# Side-chain replacements in a minibinder against nicotinamidase

The target was nicotinamidase from Mycobacteriales.

Target sequence: MKTALVIVDVQNDFCPGGALATARGDEVASKIAELISTADSRTHEYDCVVATQDWHIDPGAHFSETPDYVDTWPPHCLADAYGAQIRGPVKTELIDQFFKKGHHSAAYSGFEGINDNGELLADWLRSQEVTHLDICGIATDHCVRATVLDARKEGFKVNVLRAMCSPVDDKRGADALQEMIDAGAELV

Starting binder sequence: GMSHIEFIRKLTPEQRKEYSRLNYRTAMEMYAQGASGEEYRAAMRRLNDAFAEEVPDNPEAREYLLSQFR

Every structure and binding outcome described here was predicted by computation, and none was measured.

Design 1. Binder Ile8, in helix 1, was changed to Met, and Phe69, in the C-terminal loop, to Tyr. Ile8 had rested against target Tyr69, while Phe69 had touched target Ala19 and shared a backbone hydrogen bond with Gly17. The pair was predicted to be deleterious. Met8 kept its partner, but the new tyrosine only grazed target Gly17 through Ala19. A looser tail may have contributed, though neither replacement could be singled out.

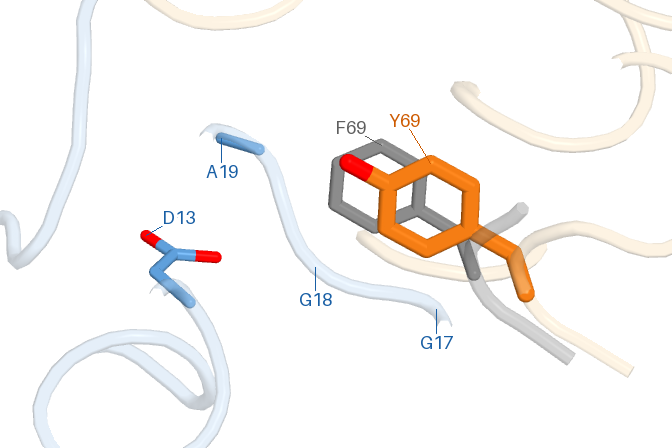
Binder Phe69 to Tyr near target Asp13, Gly17, Gly18 and Ala19, with the old side chain gray, the new one orange and target residues blue. Only one of the repeated predictions is pictured each time, with dashes for its possible hydrogen bonds; the text goes by what most predictions agree on, which may be fewer bonds.

Design 2. His4 to Tyr, in helix 1, was combined with Phe69 to Tyr, beside target Gly17 and Ala19. His4 had contacted target Leu20 and Tyr69, hydrogen-bonding to that tyrosine and to the backbones of Ala19 and Ala21. Predicted affinity was lower than for the starting sequence. Tyr4 reached target Pro74 but kept only the Ala21 hydrogen bond, binder residue 69 lost Ala19, and binder Ser20 gained a bond to target Tyr69. The larger ring may have fitted poorly at position 4.

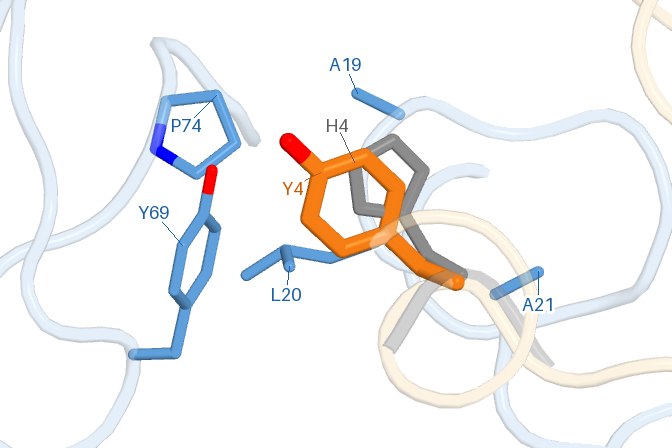
Binder His4 to Tyr, with target Ala19, Leu20, Ala21, Tyr69 and Pro74.

Design 3. The replacements were Arg16 to Gln in helix 2 and Leu47 to Phe in helix 3, where neither residue had consistently touched the target. They were predicted to be strongly advantageous, and this design became the parent sequence. Neither new residue made a lasting contact either, so the contacts did not explain the gain. An effect on the binder's own fold was one possibility.

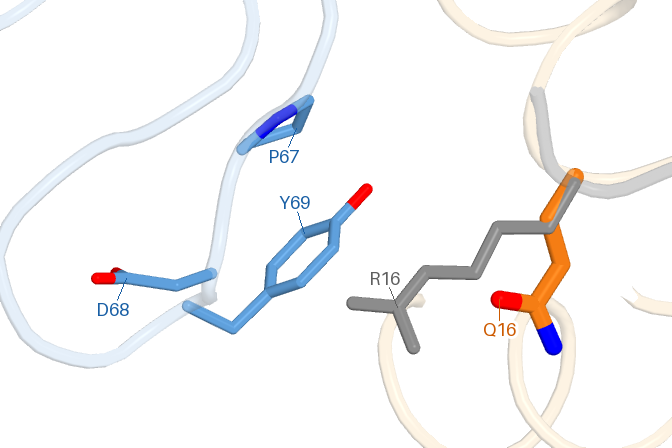
Binder Arg16 to Gln, with target Pro67, Asp68 and Tyr69.

Design 4. His4 to Phe was paired with Tyr24 to Arg. His4 had sat between target Leu20 and Tyr69, and Tyr24, in helix 2, had lain across target Phe63, Ser64, Glu65 and Pro75. The combination was predicted to be severely damaging. The binder could no longer be placed reliably, leaving no contacts to interpret. Trading a broadly packed ring for a flexible, charged chain was a plausible cause, although Phe4 may have shared the blame.

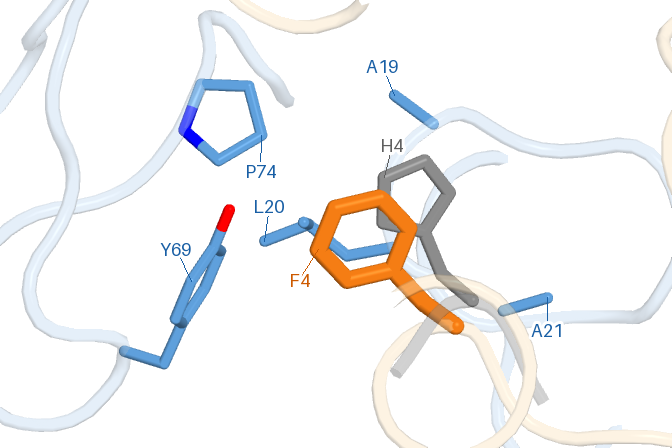
Binder His4 to Phe, with target Ala19, Leu20, Ala21, Tyr69 and Pro74.

Design 5. His4 to Leu, alone, replaced the side chain that had hydrogen-bonded to target Ala19 and Tyr69. Predicted affinity was higher, and Leu4 entered the parent sequence. It nestled among target Leu20, Tyr69 and Pro74 and retained the backbone bond to Ala21. New hydrogen bonds joined binder Gly1 to target Ala23 and binder Ser20 to target Tyr69. This largely nonpolar site apparently valued an aliphatic fit above histidine's polar contacts.

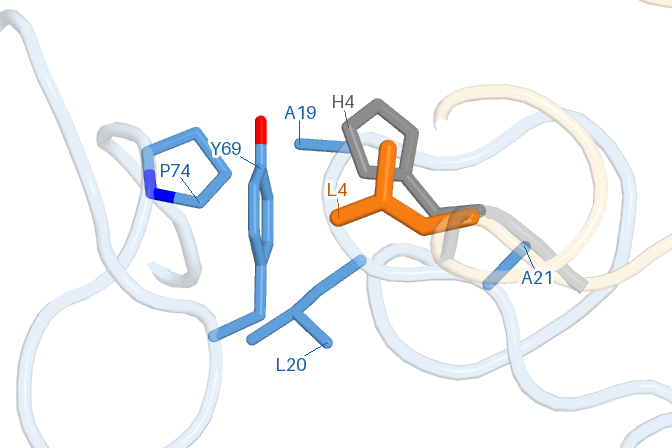
Binder His4 to Leu, with target Ala19, Leu20, Ala21, Tyr69 and Pro74.

Design 6. Ala27 to Ile enlarged a helix 2 residue that had faced target Pro75. The replacement was predicted to be deleterious. Ile27 still met the proline, and binder Tyr31 and Phe69 picked up target Ala81 and Gly18, respectively. However, binder Met28 lost target Phe63, Tyr40 lost target Leu78, and the Gly1 hydrogen bond disappeared. The extra bulk probably shifted the way the helices sat.

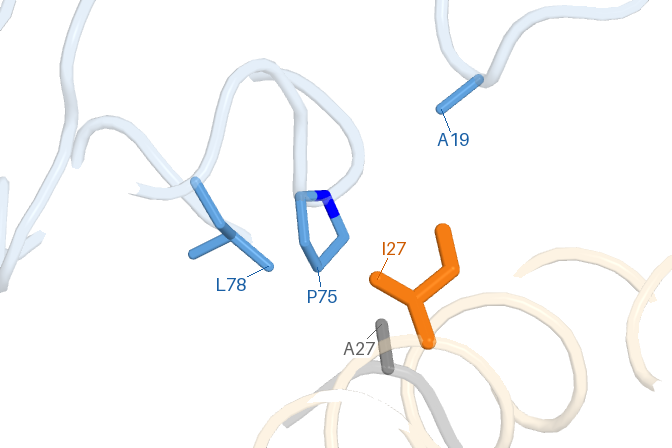
Binder Ala27 to Ile, with target Ala19, Pro75 and Leu78.

Design 7. Gly1 to Gln at the N-terminus came with Gly37 to Asp in helix 3. Gly1 had shared a backbone hydrogen bond with target Ala23, whereas Gly37 had lacked a regular partner. The pair was predicted to be beneficial, and both were carried forward. Gln1 now leaned on target Pro16 instead, and Asp37 lay against target Tyr82 and hydrogen-bonded to its backbone. Either new foothold could have supplied the gain.

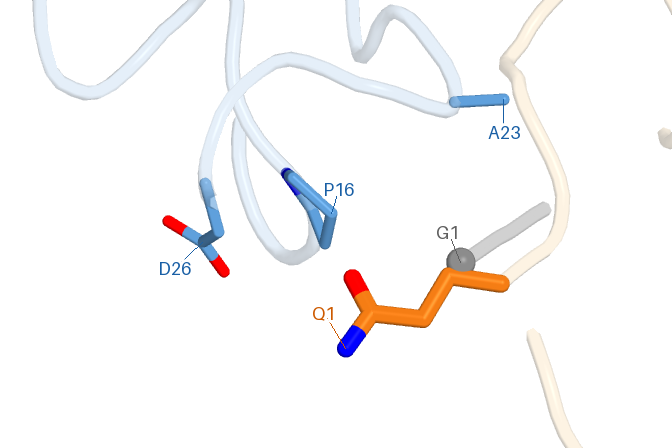
Binder Gly1 to Gln, with target Pro16, Ala23 and Asp26.

Design 8. Ser20 in helix 2 was changed to Met, and Arg41 in helix 3 to Phe. In the parent sequence, Ser20 had hydrogen-bonded to the backbone of target Glu65 and touched Pro67, while Arg41 had lain against target Tyr82. Predicted affinity was much lower. Met20 contacted target Pro67 and Tyr69 without the hydrogen bond, and Phe41 stayed on Tyr82. Losing a small polar residue or a charged one may have cost more than nonpolar packing returned.

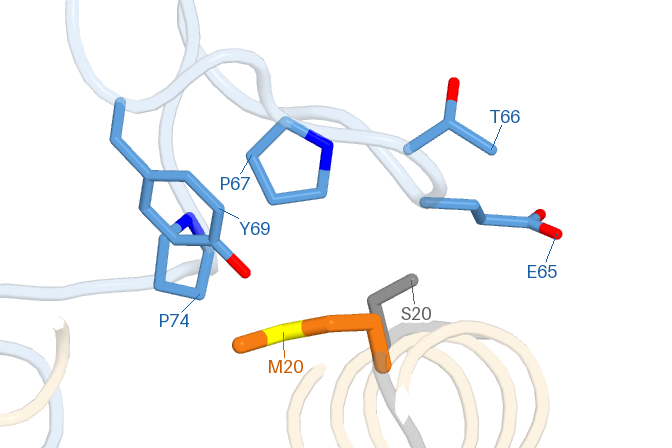
Binder Ser20 to Met, with target Glu65, Thr66, Pro67, Tyr69 and Pro74.

Design 9. Gln1 to His and Ser3 to Met altered the N-terminal loop, where Gln1 had touched target Pro16 and Ser3 had touched target Thr22 and Ala23. Together they were predicted to be highly damaging. Both new residues kept the same partners, so the contacts offered no explanation. Methionine was perhaps too large for this loop position.

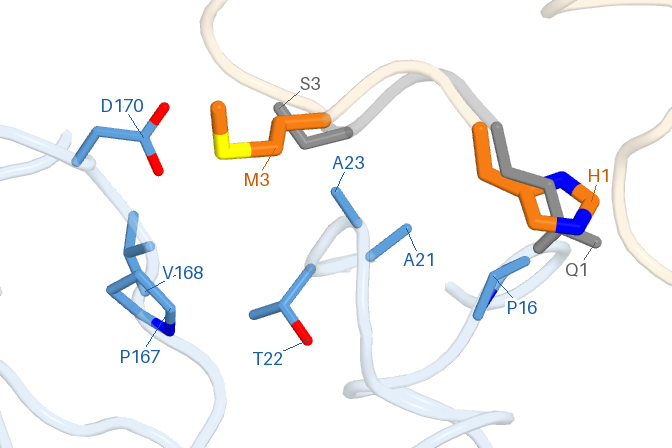
Binder Ser3 to Met and Gln1 to His, with target residues including Pro16, Thr22 and Ala23.

Design 10. Helix 2 received Ser20 to His and Tyr31 to Leu. Ser20 had engaged target Glu65 and Pro67, and Tyr31 had covered target Leu78 while hydrogen-bonding to the Ala79 backbone. Predicted affinity fell below that of the parent sequence. His20 hydrogen-bonded to target Tyr69 instead of Glu65, binder Ile8 lost that tyrosine, and Leu31 scarcely reached Leu78. Binder Arg21 gained packing against target Glu65 and Arg25 a salt bridge to it, but these apparently could not offset the losses.

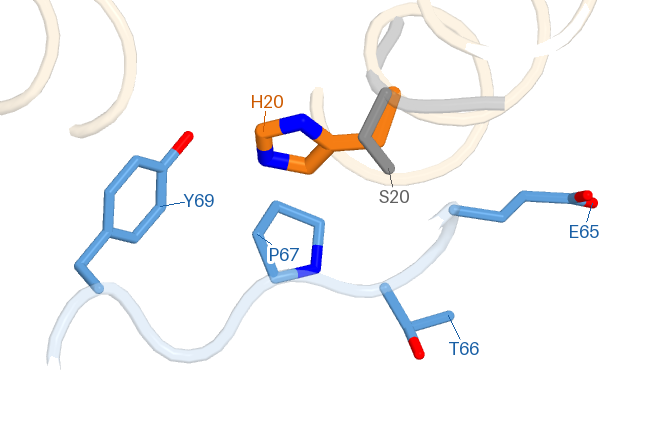
Binder Ser20 to His, with target Glu65, Thr66, Pro67 and Tyr69.

Design 11. Ala27 to Leu, opposite target Pro75, was combined with Asp37 to Glu, which lengthened the side chain bonded to the backbone of target Tyr82. This was predicted to be strongly deleterious. Both residues kept their neighbors, but Glu37 made no hydrogen bond. Binder Tyr40 moved from target Leu78 to Tyr82, Met28 picked up target Leu78, and Phe69 lost target Ala19. As in design 6, added bulk seemed to disturb the wider fit.

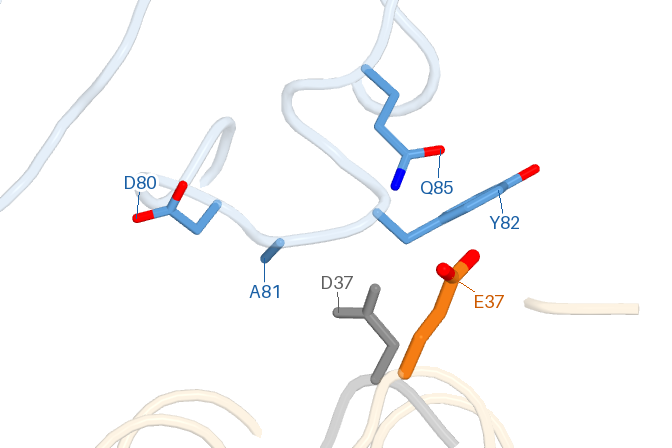
Binder Asp37 to Glu, with target Asp80, Ala81, Tyr82 and Gln85.

Design 12. Phe69 to Tyr was made alone, at the binder's contact with target Gly17 and Ala19. It was predicted to be neutral and was not retained. The backbone bond to Gly17 survived, while the Ala19 contact did not. That contact seemed dispensable, which pointed toward Met8 and Tyr4 as the liabilities in designs 1 and 2, although the parent sequence had since changed.

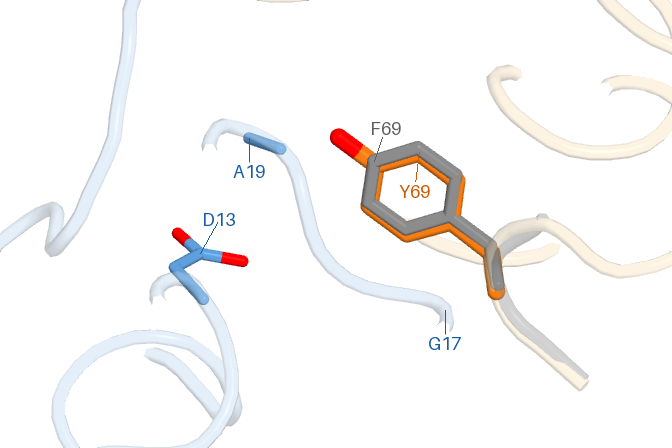
Binder Phe69 to Tyr, with target Asp13, Gly17 and Ala19.

Design 13. Ser3 to Thr added a methyl group beside target Thr22 and Ala23, and Tyr40 to Phe removed a hydroxyl from the helix 3 ring resting on target Leu78. The pair was predicted to be damaging. Those contacts persisted, binder Met28 gained target Leu78, and Asp37 gained a hydrogen bond to target Gln85. Nothing in this pattern accounted for the decline.

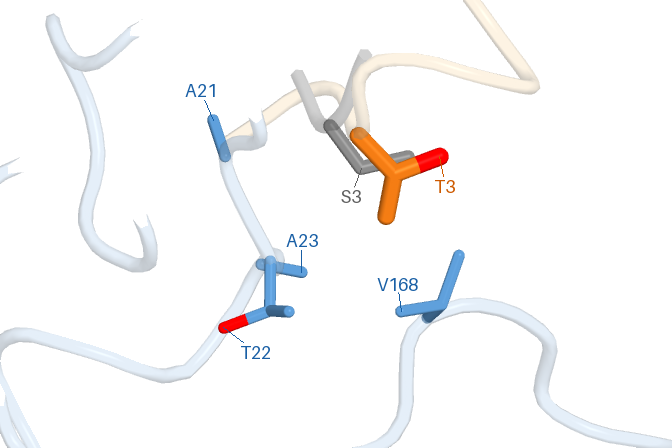
Binder Ser3 to Thr, with target Ala21, Thr22, Ala23 and Val168.

Design 14. Ser20 to Phe and Tyr31 to Arg replaced the residues hydrogen-bonded to the target backbone at Glu65 and Ala79, respectively. Predicted affinity was far lower. No dependable binding arrangement emerged. Together with designs 8 and 10, this suggested a preference for serine at 20 and tyrosine at 31, though neither was ever changed alone.

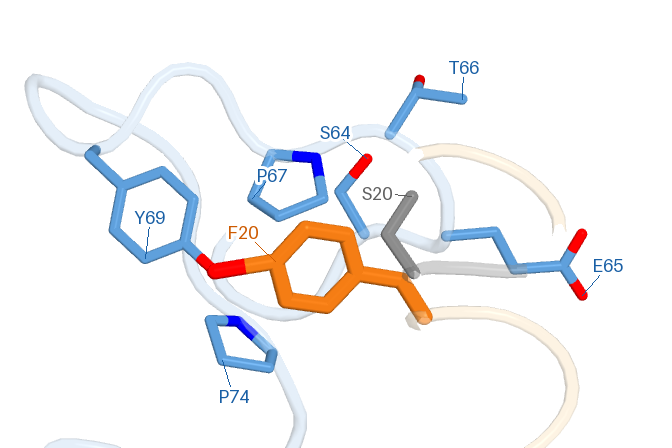
Binder Ser20 to Phe, with target Ser64 through Pro67, Tyr69 and Pro74.

Design 15. Met2 to Leu changed an N-terminal loop residue that had only brushed target Ala21. It was predicted to be tolerated, without gain, and the parent sequence stood. Leu2 made no persistent contact, so this side chain probably mattered little to the interface.

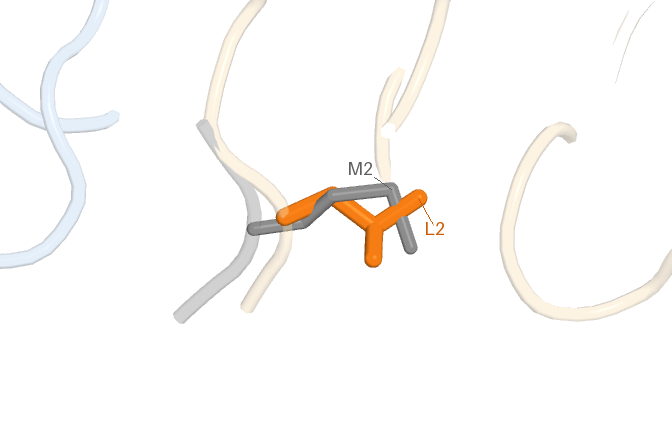
Binder Met2 to Leu, with no target residue near enough to be drawn.

Design 16. Gln1 to Ala shortened the residue lying against target Pro16. The replacement was predicted to be neutral and was not adopted. Ala1 still touched the proline, suggesting that glutamine's amide was unnecessary.

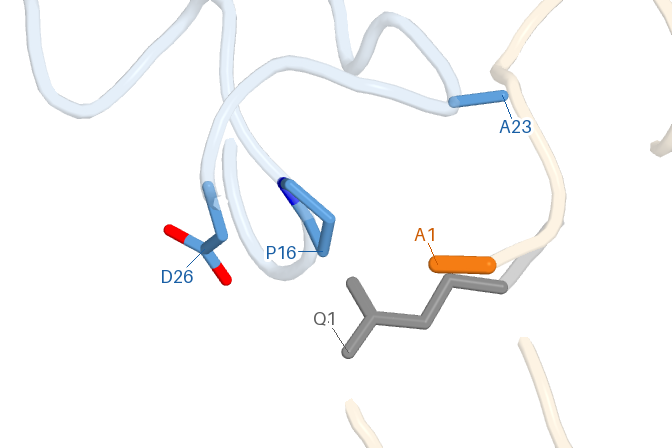
Binder Gln1 to Ala, with target Pro16, Ala23 and Asp26.

The best overall was design 7, which carried Gly1 to Gln, His4 to Leu, Arg16 to Gln, Gly37 to Asp and Leu47 to Phe. Its interface was modelled with confidence, and it was predicted to be far better than the starting binder.

Final binder sequence: QMSLIEFIRKLTPEQQKEYSRLNYRTAMEMYAQGASDEEYRAAMRRFNDAFAEEVPDNPEAREYLLSQFR

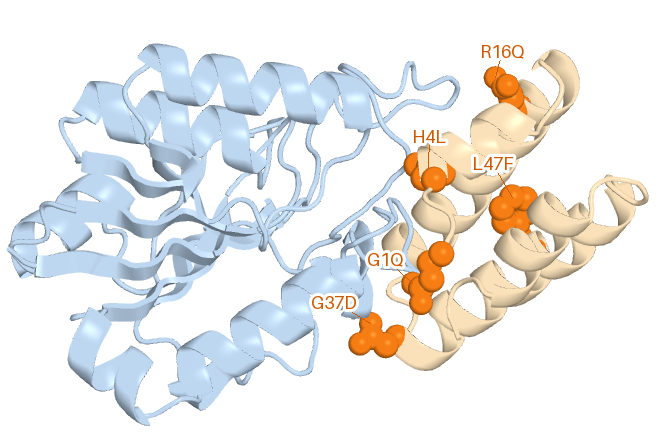
The final complex, with the target pale blue, the binder pale orange and side chains that differ from the start as orange spheres.

The predictions favored a binder that combined nonpolar packing on the target's loops with hydrogen bonds to their backbone. The clearest preferences, each isolated by a single replacement, were leucine over histidine at position 4, among target Leu20, Tyr69 and Pro74, and alanine over isoleucine at 27, against target Pro75. Paired replacements supported, less directly, binder Tyr24 across target Phe63 and Pro75, Tyr31 on target Leu78, a small Ser3, and short polar Ser20 and Asp37 bonded to the backbones of target Glu65 and Tyr82. Binder Gln16 and Phe47 were strongly favored together despite lacking steady contacts. Binder Ile5, against target Tyr69 and Val168, and Arg9, salt-bridged to target Asp169, also formed part of the interface but went untested.

Binder positions 1, 2 and 69 allowed some latitude. The predictions argued against aromatic replacements at 4, larger side chains at 3, 20, 27 and 37, and giving up the tyrosines at 24 and 31.